A protein surface made mostly of loops poses an awkward chemical problem: its exposed backbone groups are already satisfied by water, and its nonpolar side chains lie among charged ones. A binder has to repay the cost of displacing that water. The target here was a YHS domain-containing protein from Dinghuibacter, and the binder was a 118-residue nanobody.

Target: MKQLLTAGALVLMLASCFTPDKQPVATPSSNNMDTVKTYAVSLLDNTKDPFCGMPAGAGMTDTIHLNGKVIGFCSKECKEGFLKDPKGHPVTYK

Starting nanobody: QVQLVESGGGLVQAGGSLRLSCAASGSISSDYSVGWYRQAPGKQRDFLAVILPSGSTLYADSVKGRFTISRDNAKNTAYLQMNSLKVEDTAVYYCAAGNPSYDGYFYWGQGTQVTVSS

Here is the predicted structure of the unmutated complex.
């Protein structure tokens, strides 16, 4: 009957220790965003993810090649959603 | 310059609900889209939902029907209501905002932890 003790204590300690509010004015752009592989915007032919509408500068993590163009997506889910109905999600080219 | 701060994360049992807030400290006008994303340790970033300036919404298939994005422009705040939470929803949740009519302007929040226990 010992399975309850360890999980609860660890979660509380982690939450408490992790709350030194970094209060950075901006997102920690060099840390969190740098650990996510993104494509340089200059390599993309679209100005925004055609599924979700987020600008290419937000960080595109997936691409397809279509009719000689490189189309960037902010996530795999957006690429999959686009591929299910490309005509319903028109691409905005540069 | 706009700063985004997420809040409302925490520990919740599977099947439970949480509401996340994304508060902007600058002048996010109704011209911005606001989106929610998440990243679990060792995984790529997942798109969850976006609300456009028109008020139209889009969702990833994996959360459709369980998550609802909304916004209150008077408070410069967007929300993600998360229902029927699963252990697989455990991640750091991020909001992001950008103007869909302009290139190059985009802001990320610093993230809020959501942990779903079985």
């Amino acid at each position: 009957m010992k399975q309850l003790l360890t999980a609860g204590a660890l979660v509380l300690m982690l939450a408490s220790c992790f709350t030194p509010d970094k209060q950075p004015v901006a997102t920690p752009s060099s840390n969190n965003m740098d650990t996510v592989k993104t494509y340089a915007v200059s390599l993309l032919d679209n100005t925004k993810d055609p599924f979700c509408g987020m600008p290419a500068g937000a960080g595109m993590t997936d691409t397809i090649h279509l009719n000689g163009k490189v189309i960037g997506f902010c996530s795999k889910e957006c690429k999959e959603g686009f591929l299910k109905d490309p005509k319903g999600h028109p691409v905005t080219y540069k | 310059q706009v700063q985004l701060v997420e809040s409302g994360g925490g520990l919740v049992q599977a099947g439970g609900s949480l509401r996340l807030s994304c508060a902007a400290s600058g002048s996010i006008s109704s011209d911005y889209s606001v989106g929610w994303y998440r990243q679990a340790p060792g995984k790529q970033r997942d798109f969850l939902a976006v609300i456009l300036p028109s008020g139209s919404t889009l969702y990833a298939d994996s959360v459709k029907g369980r998550f609802t994005i909304s916004r209150d422009n008077a408070k410069n705040t967007a929300y993600l209501q998360m229902n029927s939470l699963k252990v697989e929803d455990t991640a750091v949740y991020y909001c992001a905002a950008g103007n869909p009519s302009y290139d190059g302007y985009f802001y990320w929040g610093q993230g809020t932890q959501v942990t779903v226990s079985s």

Every structure and binding outcome described here was computed, not measured. Residues are numbered sequentially along each chain, without an antibody numbering scheme. The starting nanobody served as the current lead at the outset, although it could not be placed reliably on the target.

The first mutant carried two CDR3 edits, A to R at position 96 and D to E at position 103. Neither original residue had contacts that could be trusted. When the pair was introduced, predicted binding declined, and both were dropped. The mutant also lacked a dependable pose, so contacts offered no explanation.

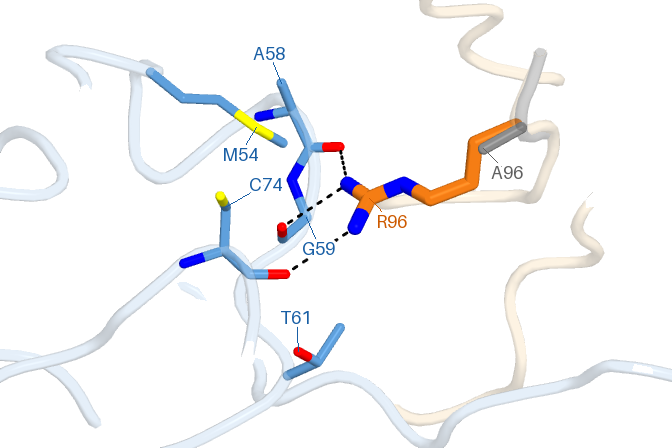
A to R at position 96 near target M54, A58, G59, T61 and C74, with the old binder laid onto the new pose (old side chain gray, new one orange, target residues blue). Only one of the repeated predictions is pictured each time, with dashes for its possible hydrogen bonds; the text follows the consensus of the predictions, so the two can differ.

The next edit was P to G at position 100 in CDR3, where the proline had no assignable partner. Put simply, it made the binder stick far more tightly in the prediction, and this mutant became the current lead. G100 only grazed target T47, K48, G53 and P55. The gain probably came from the backbone, since replacing proline's ring lets a loop adopt shapes that were previously barred.

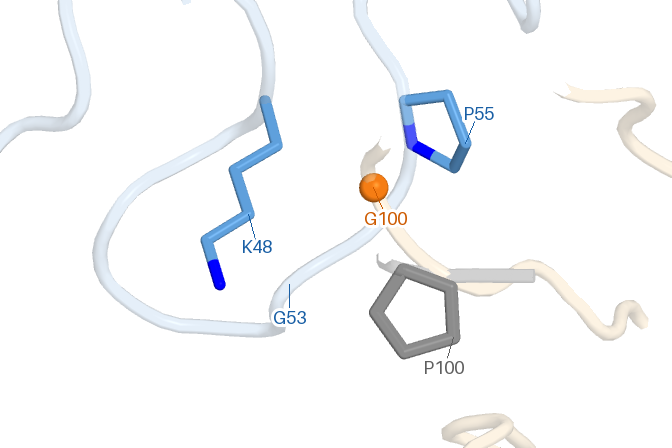
P to G at position 100, with target K48, G53 and P55.

In CDR2, V to Y at position 50 replaced a valine that rested against target C52. Due to this edit, the modelled interaction was severely undermined, and V50 stayed. No reliable pose remained, which suggested that a large ring could not fit where the compact valine had.

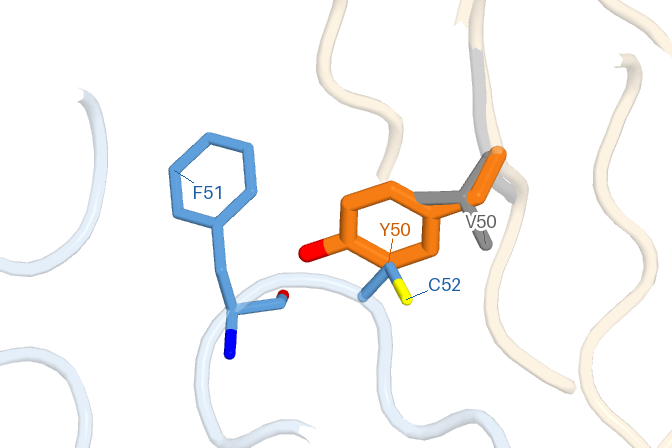
V to Y at position 50 near target F51 and C52, with the mutant laid onto the earlier pose.

F to G at position 106 removed a CDR3 ring that lay against target P55 and A58. Against the current lead, the mutant was predicted to be far worse and was discarded. The complex lost its defined arrangement, as might be expected if that nonpolar contact had been an anchor.

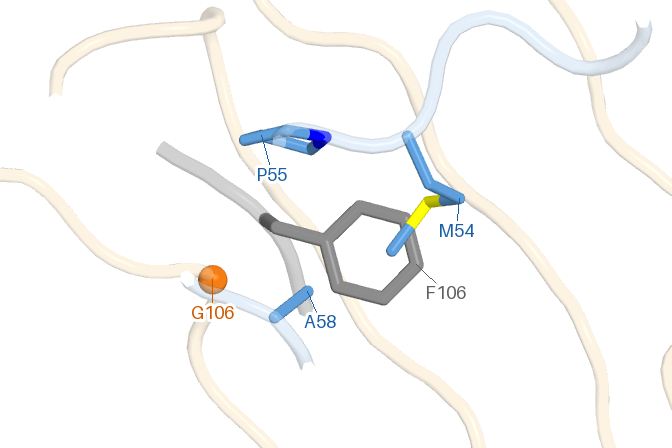
F to G at position 106, with target M54, P55 and A58.

G to A at position 100 added a methyl group where glycine skimmed target T47, K48, G53 and P55. Where this edit was made, predicted affinity was roughly preserved, and the current lead kept its glycine. A100 packed against target K48. Glycine's full flexibility was apparently not essential, as another small residue served about as well.

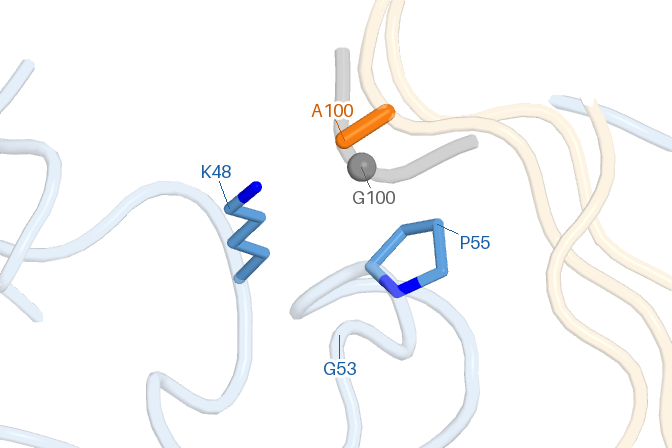
G to A at position 100, with target K48, G53 and P55.

Y to S at position 102 shortened a CDR3 side chain that leaned on target T47 and K94. With serine present, the binder's computed hold loosened, so Y102 was retained. S102 found no consistent partner and the pose moved, costing binder L58 its contact with target F51 and binder W108 its hydrogen bond to the backbone of target A58. The tyrosine may have braced the binder's orientation.

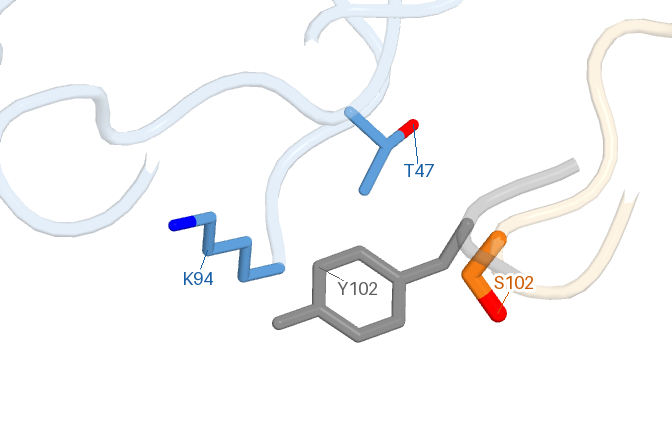
Y to S at position 102, with target T47 and K94.

F to Y at position 106 added a hydroxyl to the ring lying on target P55 and A58. When it was introduced, predicted binding improved, and the mutant became the current lead. Y106 kept both contacts, added packing and a backbone hydrogen bond at target G57, and binder A96 now met target M54. Tyrosine likely suited this spot because it covered the nonpolar surface while also satisfying an exposed backbone group.

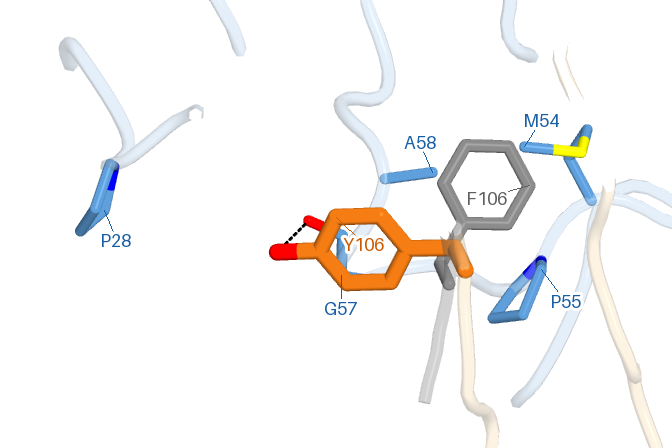
F to Y at position 106, with target P28, M54, P55, G57 and A58.

Y to H at position 105 changed a CDR3 residue that only brushed target P55. Put simply, the binder was predicted to stick about as before, and the edit was not adopted. H105 touched P55 just as lightly, so the exact ring seemed to matter little. Binder D46 gained a salt bridge with target K76, and binder Y102 packed on target K94, without evident net benefit.

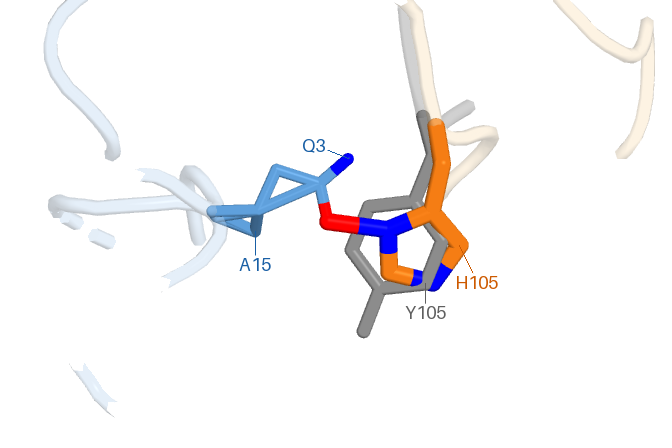
Y to H at position 105, with target Q3 and A15 and the old binder laid onto the new pose.

G to L at position 100 put a branched side chain beside the glycine's faint contacts, target T47, K48, G53 and P55. Due to the edit, the predicted interaction was weakened, and G100 remained. L100 packed on target C52 in a shifted pose, where binder Y37 gained target M54 but binder F47 lost target F51. Since alanine had been tolerated, leucine was probably too bulky for the loop's existing position.

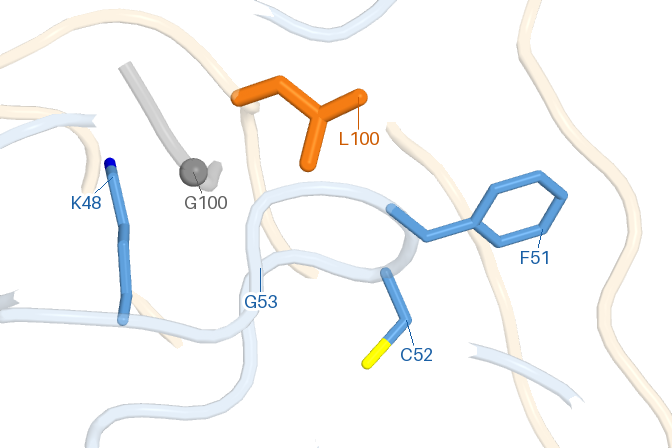
G to L at position 100 near target K48, F51, C52 and G53, with the old binder laid onto the new pose.

G to S at position 104 altered another CDR3 glycine, one in marginal contact with target P55. Compared with the current lead, the mutant came out worse in the prediction and was set aside. S104 was equally peripheral, but the pose changed and binder F47 lost a backbone hydrogen bond to target S75. The local contacts did not explain the decline.

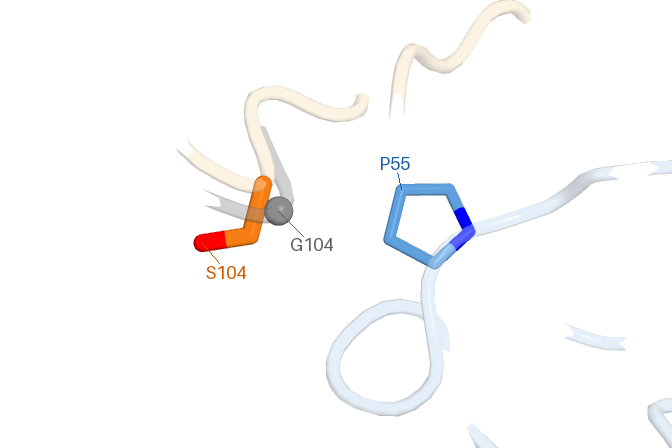
G to S at position 104 near target P55, with the old binder laid onto the new pose.

One mutant combined G to F at position 98 with G to V at position 104, both in CDR3. G98 had lightly touched target G53, M54 and P55, and G104 only P55. Where both edits were made, predicted affinity climbed, and the pair entered the current lead. F98 spread across target C52, G53, M54 and P55, while V104 stayed at the fringe. The binder resettled, with Y37 packing on target M54 and Q39 hydrogen bonding to the backbone of target D34, and its D46 left the like-charged target E77. Burial of the new ring was a plausible cause, but this mutant could not separate the two edits.

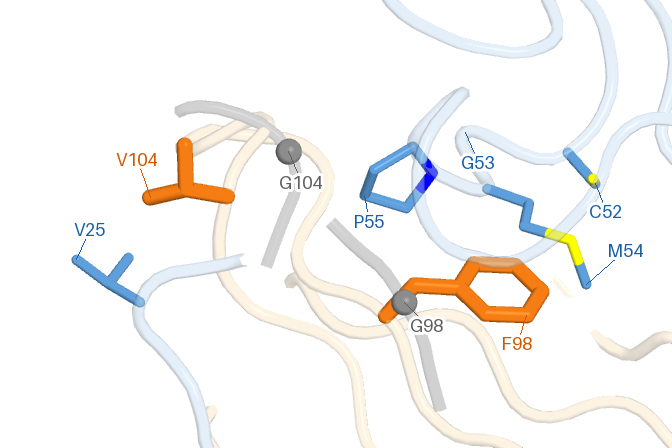
G to F at position 98 and G to V at position 104 near target V25, C52, G53, M54 and P55, with the old binder laid onto the new pose.

L to R at position 58 in CDR2 was paired with F to V at position 98. The leucine had packed on target F51, E77 and C78, and the phenylalanine on target C52 through P55. With both edits present, the modelled hold loosened sharply, and neither was kept. R58 contacted target F51 and H89 and hydrogen bonded to the F51 backbone, while V98 reached only target M54 and P55. Binder S33 lost its hydrogen bond to the backbone of target C52. New polar contacts, including a salt bridge from binder D61 to target K84, apparently failed to offset the lost packing, though either edit could have been responsible.

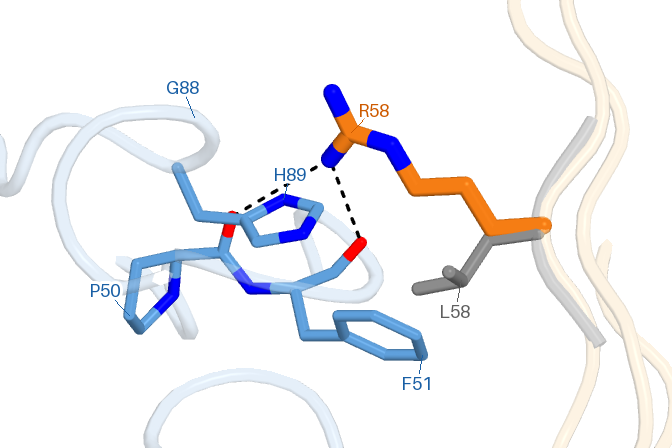
L to R at position 58 near target P50, F51, G88 and H89, with the old binder laid onto the new pose.

L to G at position 58 stripped away the side chain that met target F51, E77 and C78. When this edit was introduced, predicted binding fell steeply, so L58 stayed. G58 made no lasting contact, and in the displaced pose binder S33 and Q39 lost their backbone hydrogen bonds to the target. Leucine's nonpolar bulk seemed to secure this side of the interface.

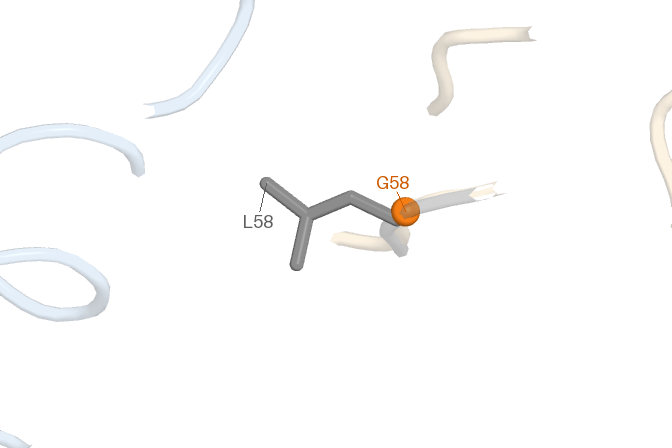
L to G at position 58, with the old binder laid onto the new pose and no target residue close enough to draw.

F to G at position 98 took the ring off target C52 through P55 while leaving binder V104 in place. Put simply, the binder was expected to stick far less tightly, and F98 was retained. G98 had no stable contact, the pose slid, and binder S33 and Q44 lost hydrogen bonds to the target backbone. This isolated the phenylalanine as a major contributor and showed that V104 could not sustain the earlier predicted gain alone.

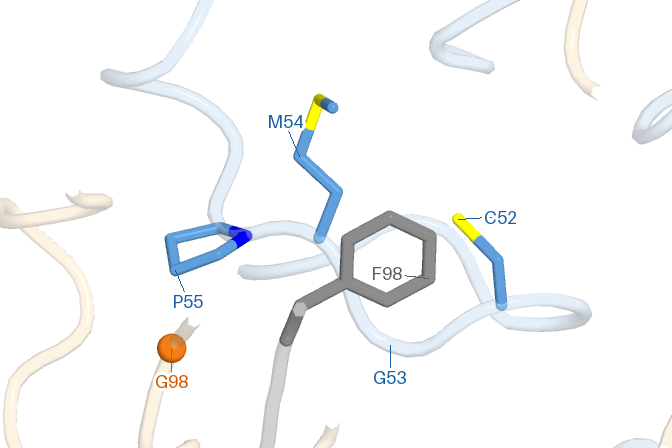
F to G at position 98, with target C52, G53, M54 and P55.

F to W at position 98 came together with Y to L at position 106. F98 had covered target C52 through P55, and Y106 had packed on target P55, G57 and A58, with a hydrogen bond to the G57 backbone. Due to the two edits, the computed interaction was undermined, and both were rejected. W98 hydrogen bonded to the backbone of target G53 but no longer packed on C52. L106 lay on target M54, P55 and A58 without the bond to G57. Either loss might have mattered, as might the loss of binder S33's hydrogen bond.

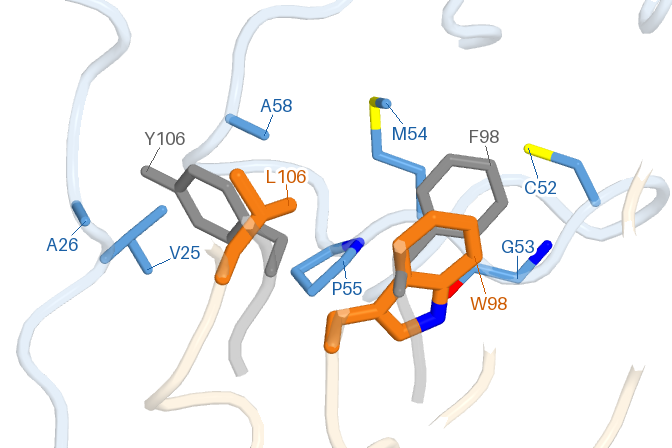
F to W at position 98 and Y to L at position 106, with target V25, A26, C52, G53, M54, P55 and A58.

Y to E at position 105 placed a negative charge where tyrosine just reached target P55. Relative to the current lead, the prediction was worse, and Y105 stayed. E105 packed on target P24 in an altered pose that lacked the hydrogen bonds from binder S33 and Q39. Given that histidine had been tolerated earlier, a ring or a largely neutral residue may have helped shape the loop.

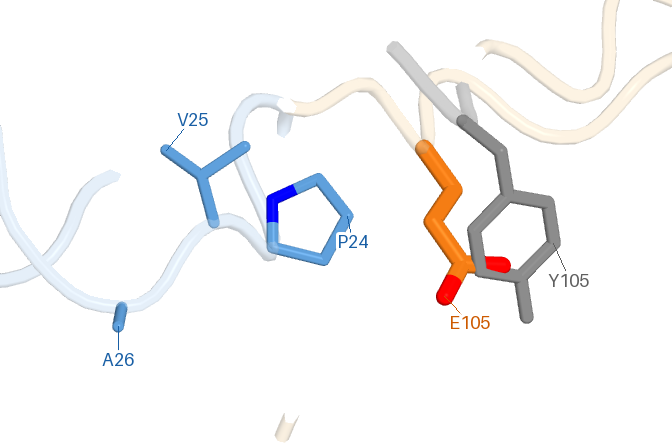
Y to E at position 105, with target P24, V25 and A26.

In CDR1, S to V at position 33 replaced a serine that hydrogen bonded to the backbone of target C52. Where this edit was made, predicted affinity slipped, and S33 was kept. V33 scarcely reached C52, and as the pose moved, binder L52 lost that cysteine and binder R45 lost target V36. Valine has no hydroxyl, so the missing bond was the likely cause.

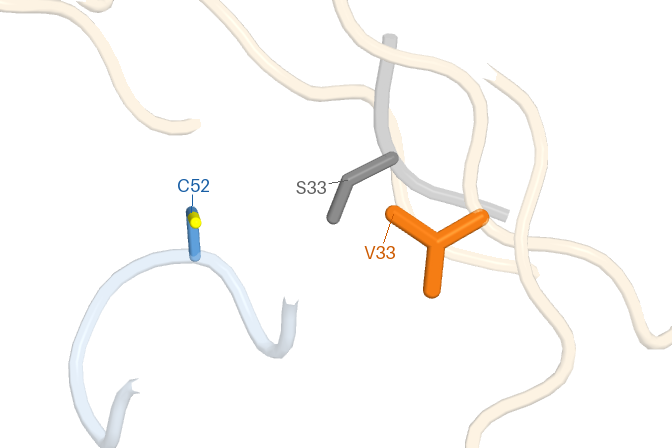
S to V at position 33, with target C52.

The best design overall carried P to G at position 100, F to Y at position 106, G to F at position 98 and G to V at position 104. It was predicted to bind far better than the starting nanobody, with a confidently modelled interface.

Best design: QVQLVESGGGLVQAGGSLRLSCAASGSISSDYSVGWYRQAPGKQRDFLAVILPSGSTLYADSVKGRFTISRDNAKNTAYLQMNSLKVEDTAVYYCAAFNGSYDVYYYWGQGTQVTVSS

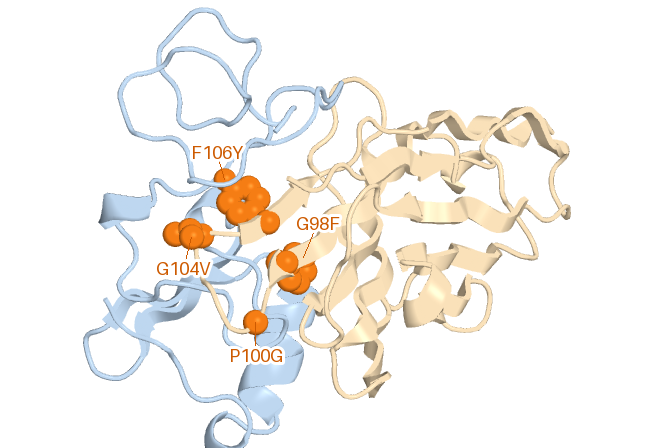
The whole final complex, with the target pale blue, the binder pale orange and side chains that differ from the start as orange spheres.

The predictions favored a binder that covered the target's F51 to A58 stretch with well-fitted nonpolar side chains and satisfied its exposed backbone. On the binder, that meant phenylalanine at 98 over target C52 through P55, tyrosine at 106 bonding to target G57, leucine at 58 against target F51, E77 and C78, compact valine at 50, and serine at 33 bonding to target C52. Position 100 suited a small residue, and in the best design its glycine made a backbone hydrogen bond to target K48. Tyrosine was preferred to serine at 102, and a ring to glutamate at 105. Binder framework residues Y37, Q39, Q44, R45, F47, Y94 and W108 extended the modelled interface, though none was edited.

The predictions disfavored proline or leucine at binder position 100, a large ring at 50, loss of the hydroxyl at 33, and removal of the side chains at 58, 98 or 106. New salt bridges appeared in several mutants predicted to bind more weakly, and were no substitute for close packing and backbone hydrogen bonds.